A surface that mixes acids, amides and oily side chains poses a chemical problem: how can a binder cover the oily parts without stripping water from polar groups and leaving them unpaired? Our example is the glycine cleavage system H protein from Flavobacteriaceae, and our binder is a nanobody. Nothing here is measured; all structures and outcomes are computed predictions.

Target: MLQVPKNRYYTKDHLWLQKIGIYDFYVGITDFGQKELGTIDLIELTPKKKLLKEGTSWGVVYGINNILNLMTPFDCVILERNEELQKHITYINTAPYKYWFAILSSKIETASLLTYQEYKELTQ

Starting nanobody: QVQLQESGGGLVQAGGSLRLSCAASGNTFSDYVIGWYRQAPGKEREFVAAIRWDGDPKYADSVKGRFTISRDNAKNTVYLQMNSLKPEDTAVYYCASTNLGYWGQGTQVTVSS

Predicted structure:
């Protein structure tokens, strides 16, 4: 059964967001995302740039079965990239909601993101 | 969402060449990593090649030295030049980006011995 935690927001491009401040979110890839990728071999985050525009890629995950570009769901500032993520790559397949990829900051209203119910409907 | 369309497959003799194209629609194509996967009948889909936004390529070991991936950002197109083709390269080839769970029809490559 795919896991879709209730305490996160989601995007149609298979990211989860967990609010950690007024404008700040941890972000990672969903259980659906890691399952569709298969075993993850490599994660490449884009060169350091602060401003991300909606619809752009800020990184890529390579799996044995597919590629997932990490899509910017809304205009935001990337505050931090998880530099240790590659060292723990296998844990993304087993615990995708525990291992964040980046911290994003945006004044976006969370109502514009998918709820866990909406994301479950999208992926089932 | 980026829509991808594969073309350029066909029947070729071993040792021959083909060039596949992956045409993308959507904004910001130049920011995307685009890749190629292939699937032979009865086998799992496997990675072939990918190209980063900056043109840096990545290849499966089985195709290194024979296949070359390139991109033309002005045309929103990625190319896979396949030289020295072998019967083992016979498969449906798919281009990949962010459309998890949704594969197009692909383009058939058949290499006769």
């Amino acid at each position: 059964m795919l896991q879709v935690p209730k305490n996160r927001y989601y995007t149609k491009d298979h990211l989860w967001l967990q609010k950690i401040g007024i404008y700040d979110f941890y972000v990672g890839i969903t259980d659906f995302g890691q399952k569709e990728l298969g075993t993850i071999d490599l994660i490449e985050l884009t060169p350091k740039k602060k401003l991300l525009k909606e619809g752009t890629s800020w990184g890529v995950v390579y799996g044995i079965n597919n590629i997932l570009n990490l899509m910017t769901p809304f205009d935001c500032v990337i505050l931090e990239r998880n530099e240790e993520l590659q060292k723990h790559i296998t844990y993304i397949n087993t615990a995708p909601y525990k291992y964040w990829f980046a911290i994003l900051s945006s004044k976006i209203e969370t109502a514009s993101l998918l709820t866990y119910q909406e994301y479950k409907e999208l992926t089932q | 969402q980026v829509q991808l369309q594969e073309s350029g497959g066909g029947l070729v003799q071993a040792g021959g060449s083909l060039r596949l194209s992956c045409a993308a629609s959507g904004n910001t194509f130049s920011d995307y990593v685009i890749g190629w996967y292939r699937q032979a009948p009865g086998k799992e889909r496997e990675f072939v090649a990918a190209i980063r936004w900056d043109g840096d390529p990545k290849y499966a070991d089985s195709v290194k030295g024979r296949f070359t991936i390139s991109r033309d950002n002005a045309k929103n197109t990625v190319y896979l030049q396949m030289n020295s083709l072998k019967p083992e390269d016979t498969a449906v080839y798919y281009c990949a980006s962010t459309n998890l769970g949704y594969w197009g029809q692909g383009t058939q490559v058949t290499v006769s011995s």

Numbering is sequential along each chain, with no antibody scheme. Every change is in the nanobody, and the starting design is our first running best.

Problem: Which binds more strongly, Y32→F/G101→R or the running best?

Solution: Neither; they are predicted to be about equal, so the running best stays. In CDR1, F32 loses tyrosine's hydrogen bond to the target's G55 backbone but still touches its M71. In CDR3, R101 gains hydrogen bonds to the target's backbone at T123 and Q124, perhaps offsetting that loss.

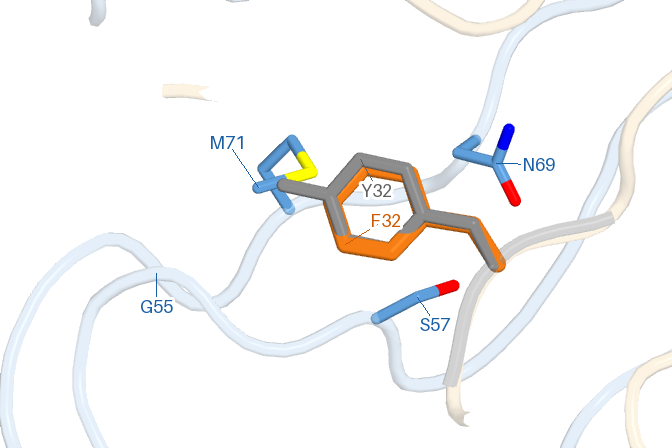
Y32→F near target G55, N69 and M71, with the old side chain gray, the new one orange and the target blue. Each close-up shows one of several predicted models, with close polar atoms joined by dashes; the text goes by what most predictions agree on, which may be fewer bonds.

Problem: What should we expect from T28→S/G35→S/R52→I/K58→E?

Solution: Far weaker predicted binding, with no reliable placement on the target. In CDR2, R52 had formed a salt bridge with the target's E44, and K58 had rested on its L42 and Y62. Removing both positive charges and adding an acid may suit that neighborhood poorly.

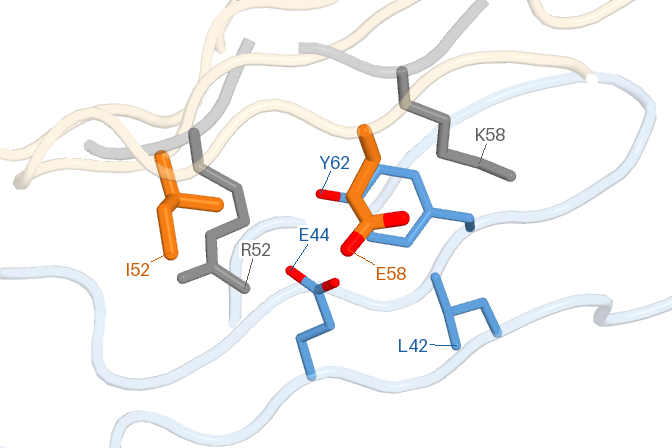
K58→E and R52→I near target L42, E44 and Y62.

Problem: What happens if we go with D31→R/L100→D?

Solution: Predicted binding gets weaker. R31 finds the target's G55 backbone, but D100 gives up leucine's contacts with target H14, G33, E36, N66 and L68. A carboxylate is plausibly unwelcome beside that glutamate.

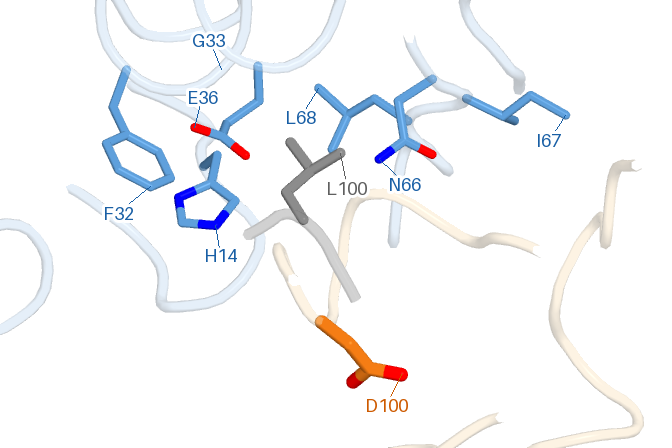
L100→D near target H14, E36, N66 and L68.

Problem: How does T28→Q/Y32→G/L100→I/G101→T rank against the running best?

Solution: The running best is predicted to bind more strongly. Q28 reaches the target's M71 and T101 the target's F32, but G32 loses the tyrosine's contacts and I100 retains only target E36 and L68. The losses seem to outweigh the gains.

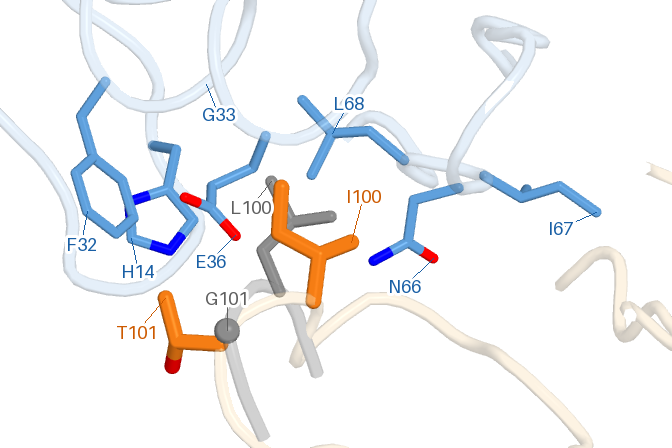
L100→I and G101→T near target F32, E36 and L68.

Problem: What is the expected outcome of Y32→N/G35→Q?

Solution: Binding is likely much impaired, and no dependable complex emerges. Asparagine lacks the ring that lay against the target's M71, while glutamine may crowd the spot where glycine grazed its I67.

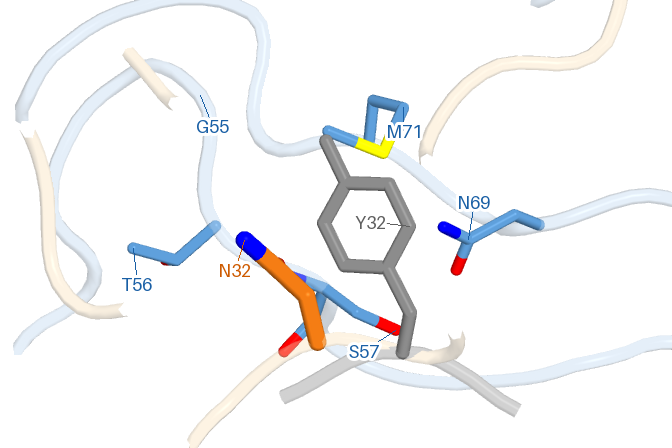
Y32→N near target G55, N69 and M71.

Problem: What does R52→L/T98→R/L100→F do to binding?

Solution: It falls steeply in the prediction, leaving the pose uncertain. Leucine cannot keep the salt bridge to the target's E44, and a long, charged arginine replaces the threonine against its N69 and M71. We cannot divide the blame among the three changes.

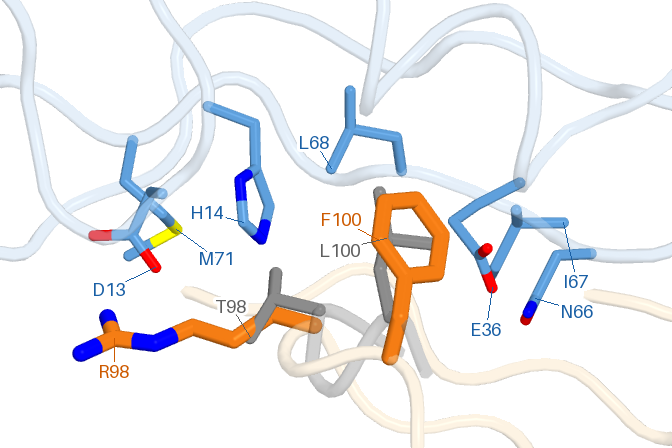
L100→F and T98→R near target E36, N66, L68 and M71.

Problem: Which is stronger, V33→I/A96→L/S97→P or the running best?

Solution: The running best, by a wide predicted margin; the candidate has no convincing pose. Isoleucine adds bulk where valine met target V60 and Y62, and leucine adds more near target N66. Proline removes the hydroxyl that could bond to target N69 and may reshape CDR3.

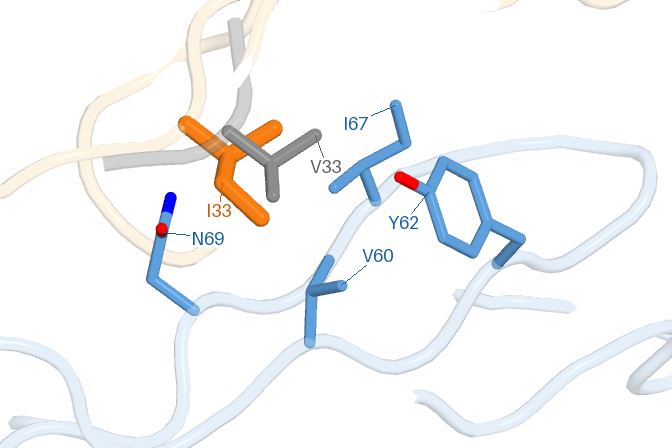
V33→I near target V60, Y62, I67 and N69.

Problem: What should we expect from F29→I/R52→H/T98→S?

Solution: Likely improved binding, and this candidate becomes the running best. H52 trades the salt bridge for a hydrogen bond to the target's Y62, while position 29 makes no lasting contact before or after. S98 now hydrogen-bonds with the target's N66 and I67, including a backbone-to-backbone bond with I67. N99 gains bonds to target D13 and N69, as L100 withdraws. Perhaps the smaller serine lets CDR3 settle along the target's strand, though no candidate tests it alone.

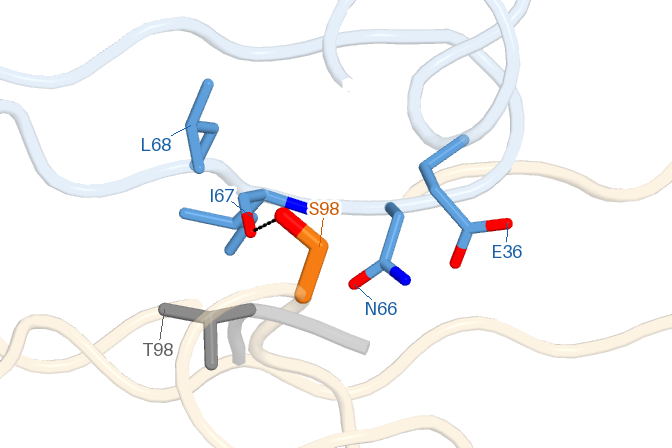
T98→S near target N66, I67 and L68, with the old binder laid onto the new pose.

Problem: What happens with V33→I/H52→K/K58→V?

Solution: Predicted binding gets much weaker, with no trustworthy pose. H52 and K58 had both touched the target's Y62, and V33 its V60 and I67. Both candidates with I33 have fared badly, which hints at limited room there.

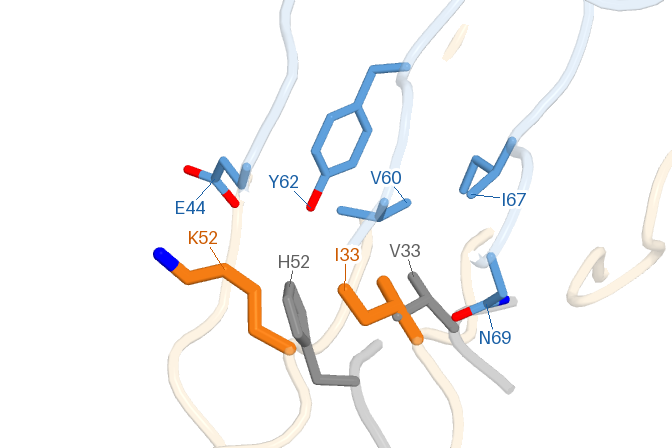
V33→I and H52→K near target E44, V60, Y62 and I67.

Problem: Where does Y32→G/A96→M/S97→V rank?

Solution: Far below the running best in predicted binding. M96 lies against the target's N66 and I67, but G32 and V97 lose steady contact, and the backbone bonds from V33 to target N69 and from S98 to target N66 disappear. Added packing apparently does not repay the disrupted hydrogen bonds.

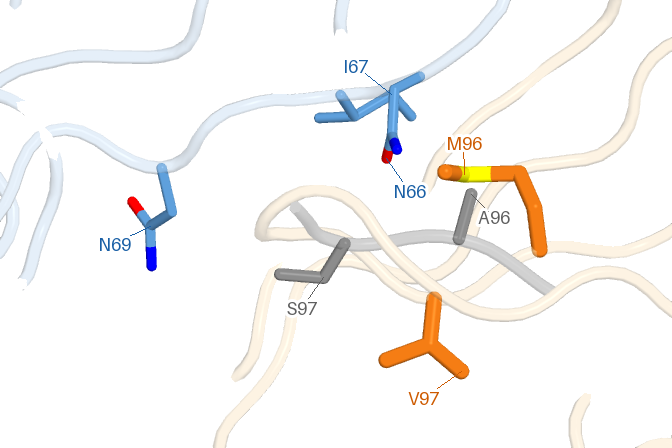
A96→M and S97→V near target N66, I67 and N69.

Problem: What is the likely effect of Y32→D/S97→M/S98→V/N99→F?

Solution: Binding is expected to be severely impaired, and the placement is unreliable. Three polar CDR3 residues that bonded to target D13, N66, I67 and N69 become hydrophobic, probably leaving polar groups without partners. The ring against target M71 goes too.

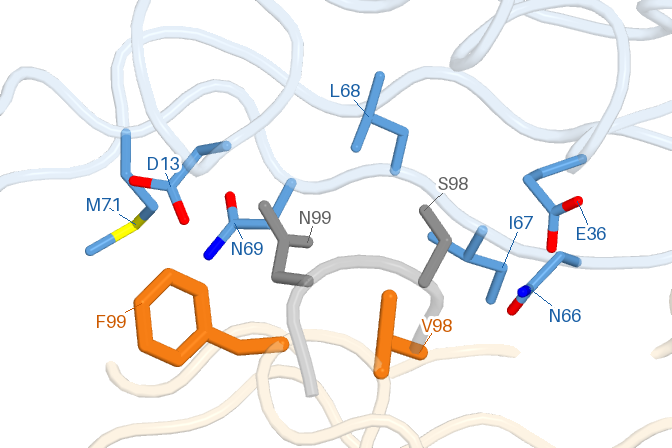
N99→F and S98→V near target D13, N66, I67 and N69.

Problem: What if we go with Y32→G/N99→W?

Solution: Predicted binding drops sharply, again without a credible complex. Both original residues touched the target's N69. Glycine offers no side chain, and bulky tryptophan is unlikely to reproduce asparagine's bonds to target D13 and N69.

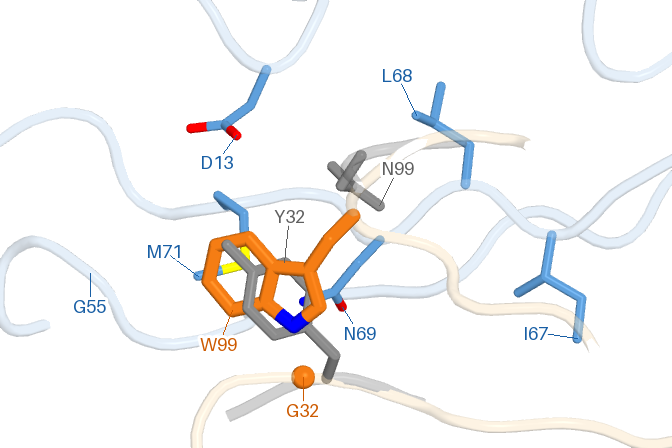
N99→W and Y32→G near target D13, N69 and M71.

Problem: Which binds more strongly, V33→T/D56→S or the running best?

Solution: The candidate appears stronger in the prediction and becomes the running best. Threonine is shaped much like valine and keeps the packing on target V60 and I67 and the backbone bond to target N69. Position 56, in CDR2, has no steady contact either way, so the contacts do not explain the gain.

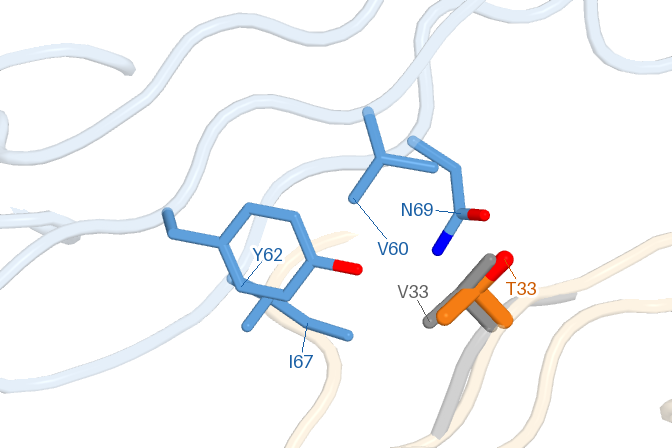
V33→T near target V60, Y62, I67 and N69.

Problem: What should we expect from D31→G/Y32→F/N99→D?

Solution: Likely a large loss of binding. F32 keeps the ring's contacts, and position 31 is marginal before and after. D99, however, loses the bonds to target D13 and N69, and S98's bonds rearrange. Aspartate lacks asparagine's hydrogen-bond donor and may repel the target's D13, making it the leading suspect.

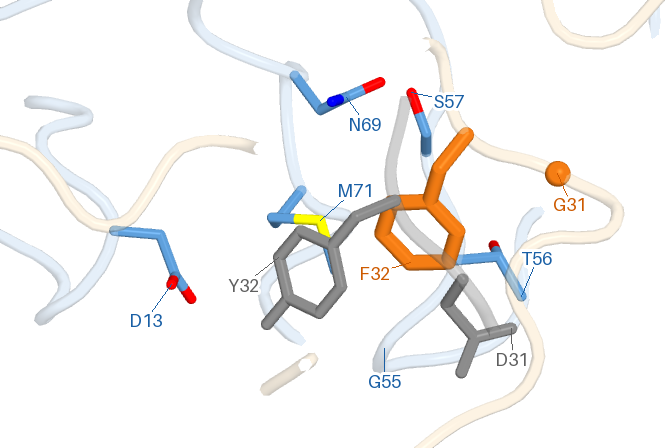
Y32→F and D31→G near target G55, S57, N69 and M71.

Problem: What happens with Y32→R/T33→S/G35→Y?

Solution: Predicted binding gets far weaker, and no pose is convincing. Arginine replaces the ring on target M71, serine drops a methyl near target V60, and tyrosine may be too large beside target I67. Any of these could contribute.

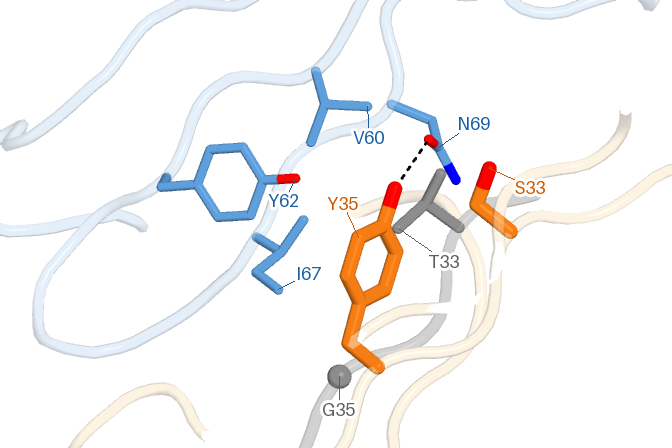
T33→S and G35→Y near target V60, Y62 and I67.

Problem: How does G35→P/W53→S/K58→V/L100→F compare with the running best?

Solution: The candidate is predicted to be stronger and takes over as the running best. P35 packs against the target's I67, which glycine only brushed, so a compact nonpolar ring may suit this spot. S53 gives up contact with target S57, V58 only grazes target Y62, and F100, like the leucine before it, has no steady contact. V58 and F100 also appeared in poor candidates, which shows how little a group's outcome says about each member.

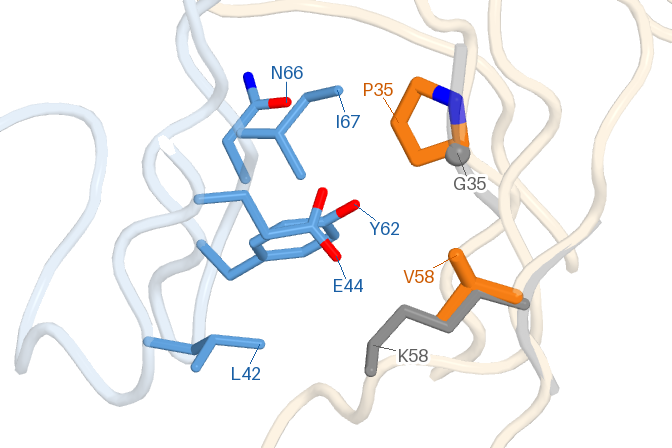
K58→V and G35→P near target E44, Y62 and I67.

Problem: What is the expected outcome of D31→M/A96→N?

Solution: Likely comparable binding, so the running best stays. M31 picks up the target's T56, N96 stays marginal near its N66, and framework Y37 loses contact with its I64. These small shifts may cancel.

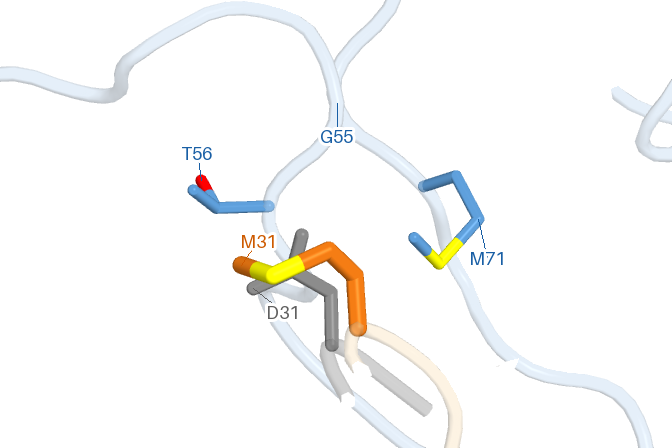
D31→M near target G55, T56 and M71.

The best design overall carries F29→I/V33→T/G35→P/R52→H/W53→S/D56→S/K58→V/T98→S/L100→F. It is predicted to bind far better than the start, with a confidently modelled interface.

Final nanobody: QVQLQESGGGLVQAGGSLRLSCAASGNTISDYTIPWYRQAPGKEREFVAAIHSDGSPVYADSVKGRFTISRDNAKNTVYLQMNSLKPEDTAVYYCASSNFGYWGQGTQVTVSS

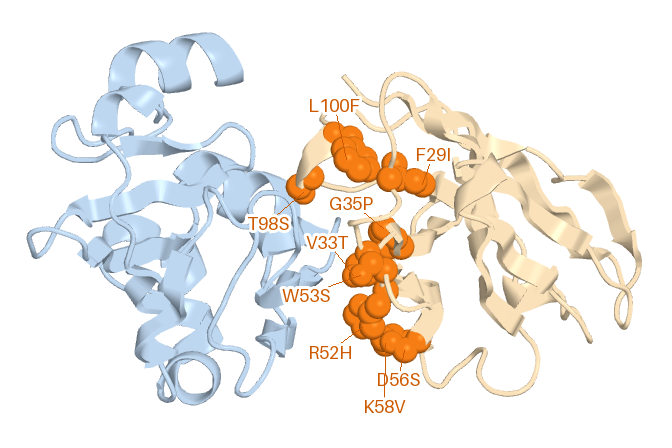
The final complex, with the target pale blue, the binder pale orange and side chains that differ from the start as orange spheres.

So what does this target want? The predictions favor small polar CDR3 residues along its N66 to N69 stretch: S97 bonding to target N69, S98 pairing with the target's I67 backbone, and N99 bridging target D13 and N69. In CDR1 they favor an aromatic ring at 32 against target N69 and M71, a compact threonine at 33 on target V60 and I67, and proline at 35 on target I67.

In CDR2, neutral-capable H52 hydrogen-bonds to target E44 in the final model, so arginine's reach appears unnecessary. The framework completes the interface, with Y37 bonding to the target's backbone at G63 and N66, F47 on its Y62, and R45 and W103 on its N65.

The predictions disfavor candidates that lose the ring at 32, enlarge 33, put long or bulky side chains at 35, make 97 to 99 hydrophobic, or place an acid at 99 or 100. Since the changes always came in groups, each single-position preference remains an inference.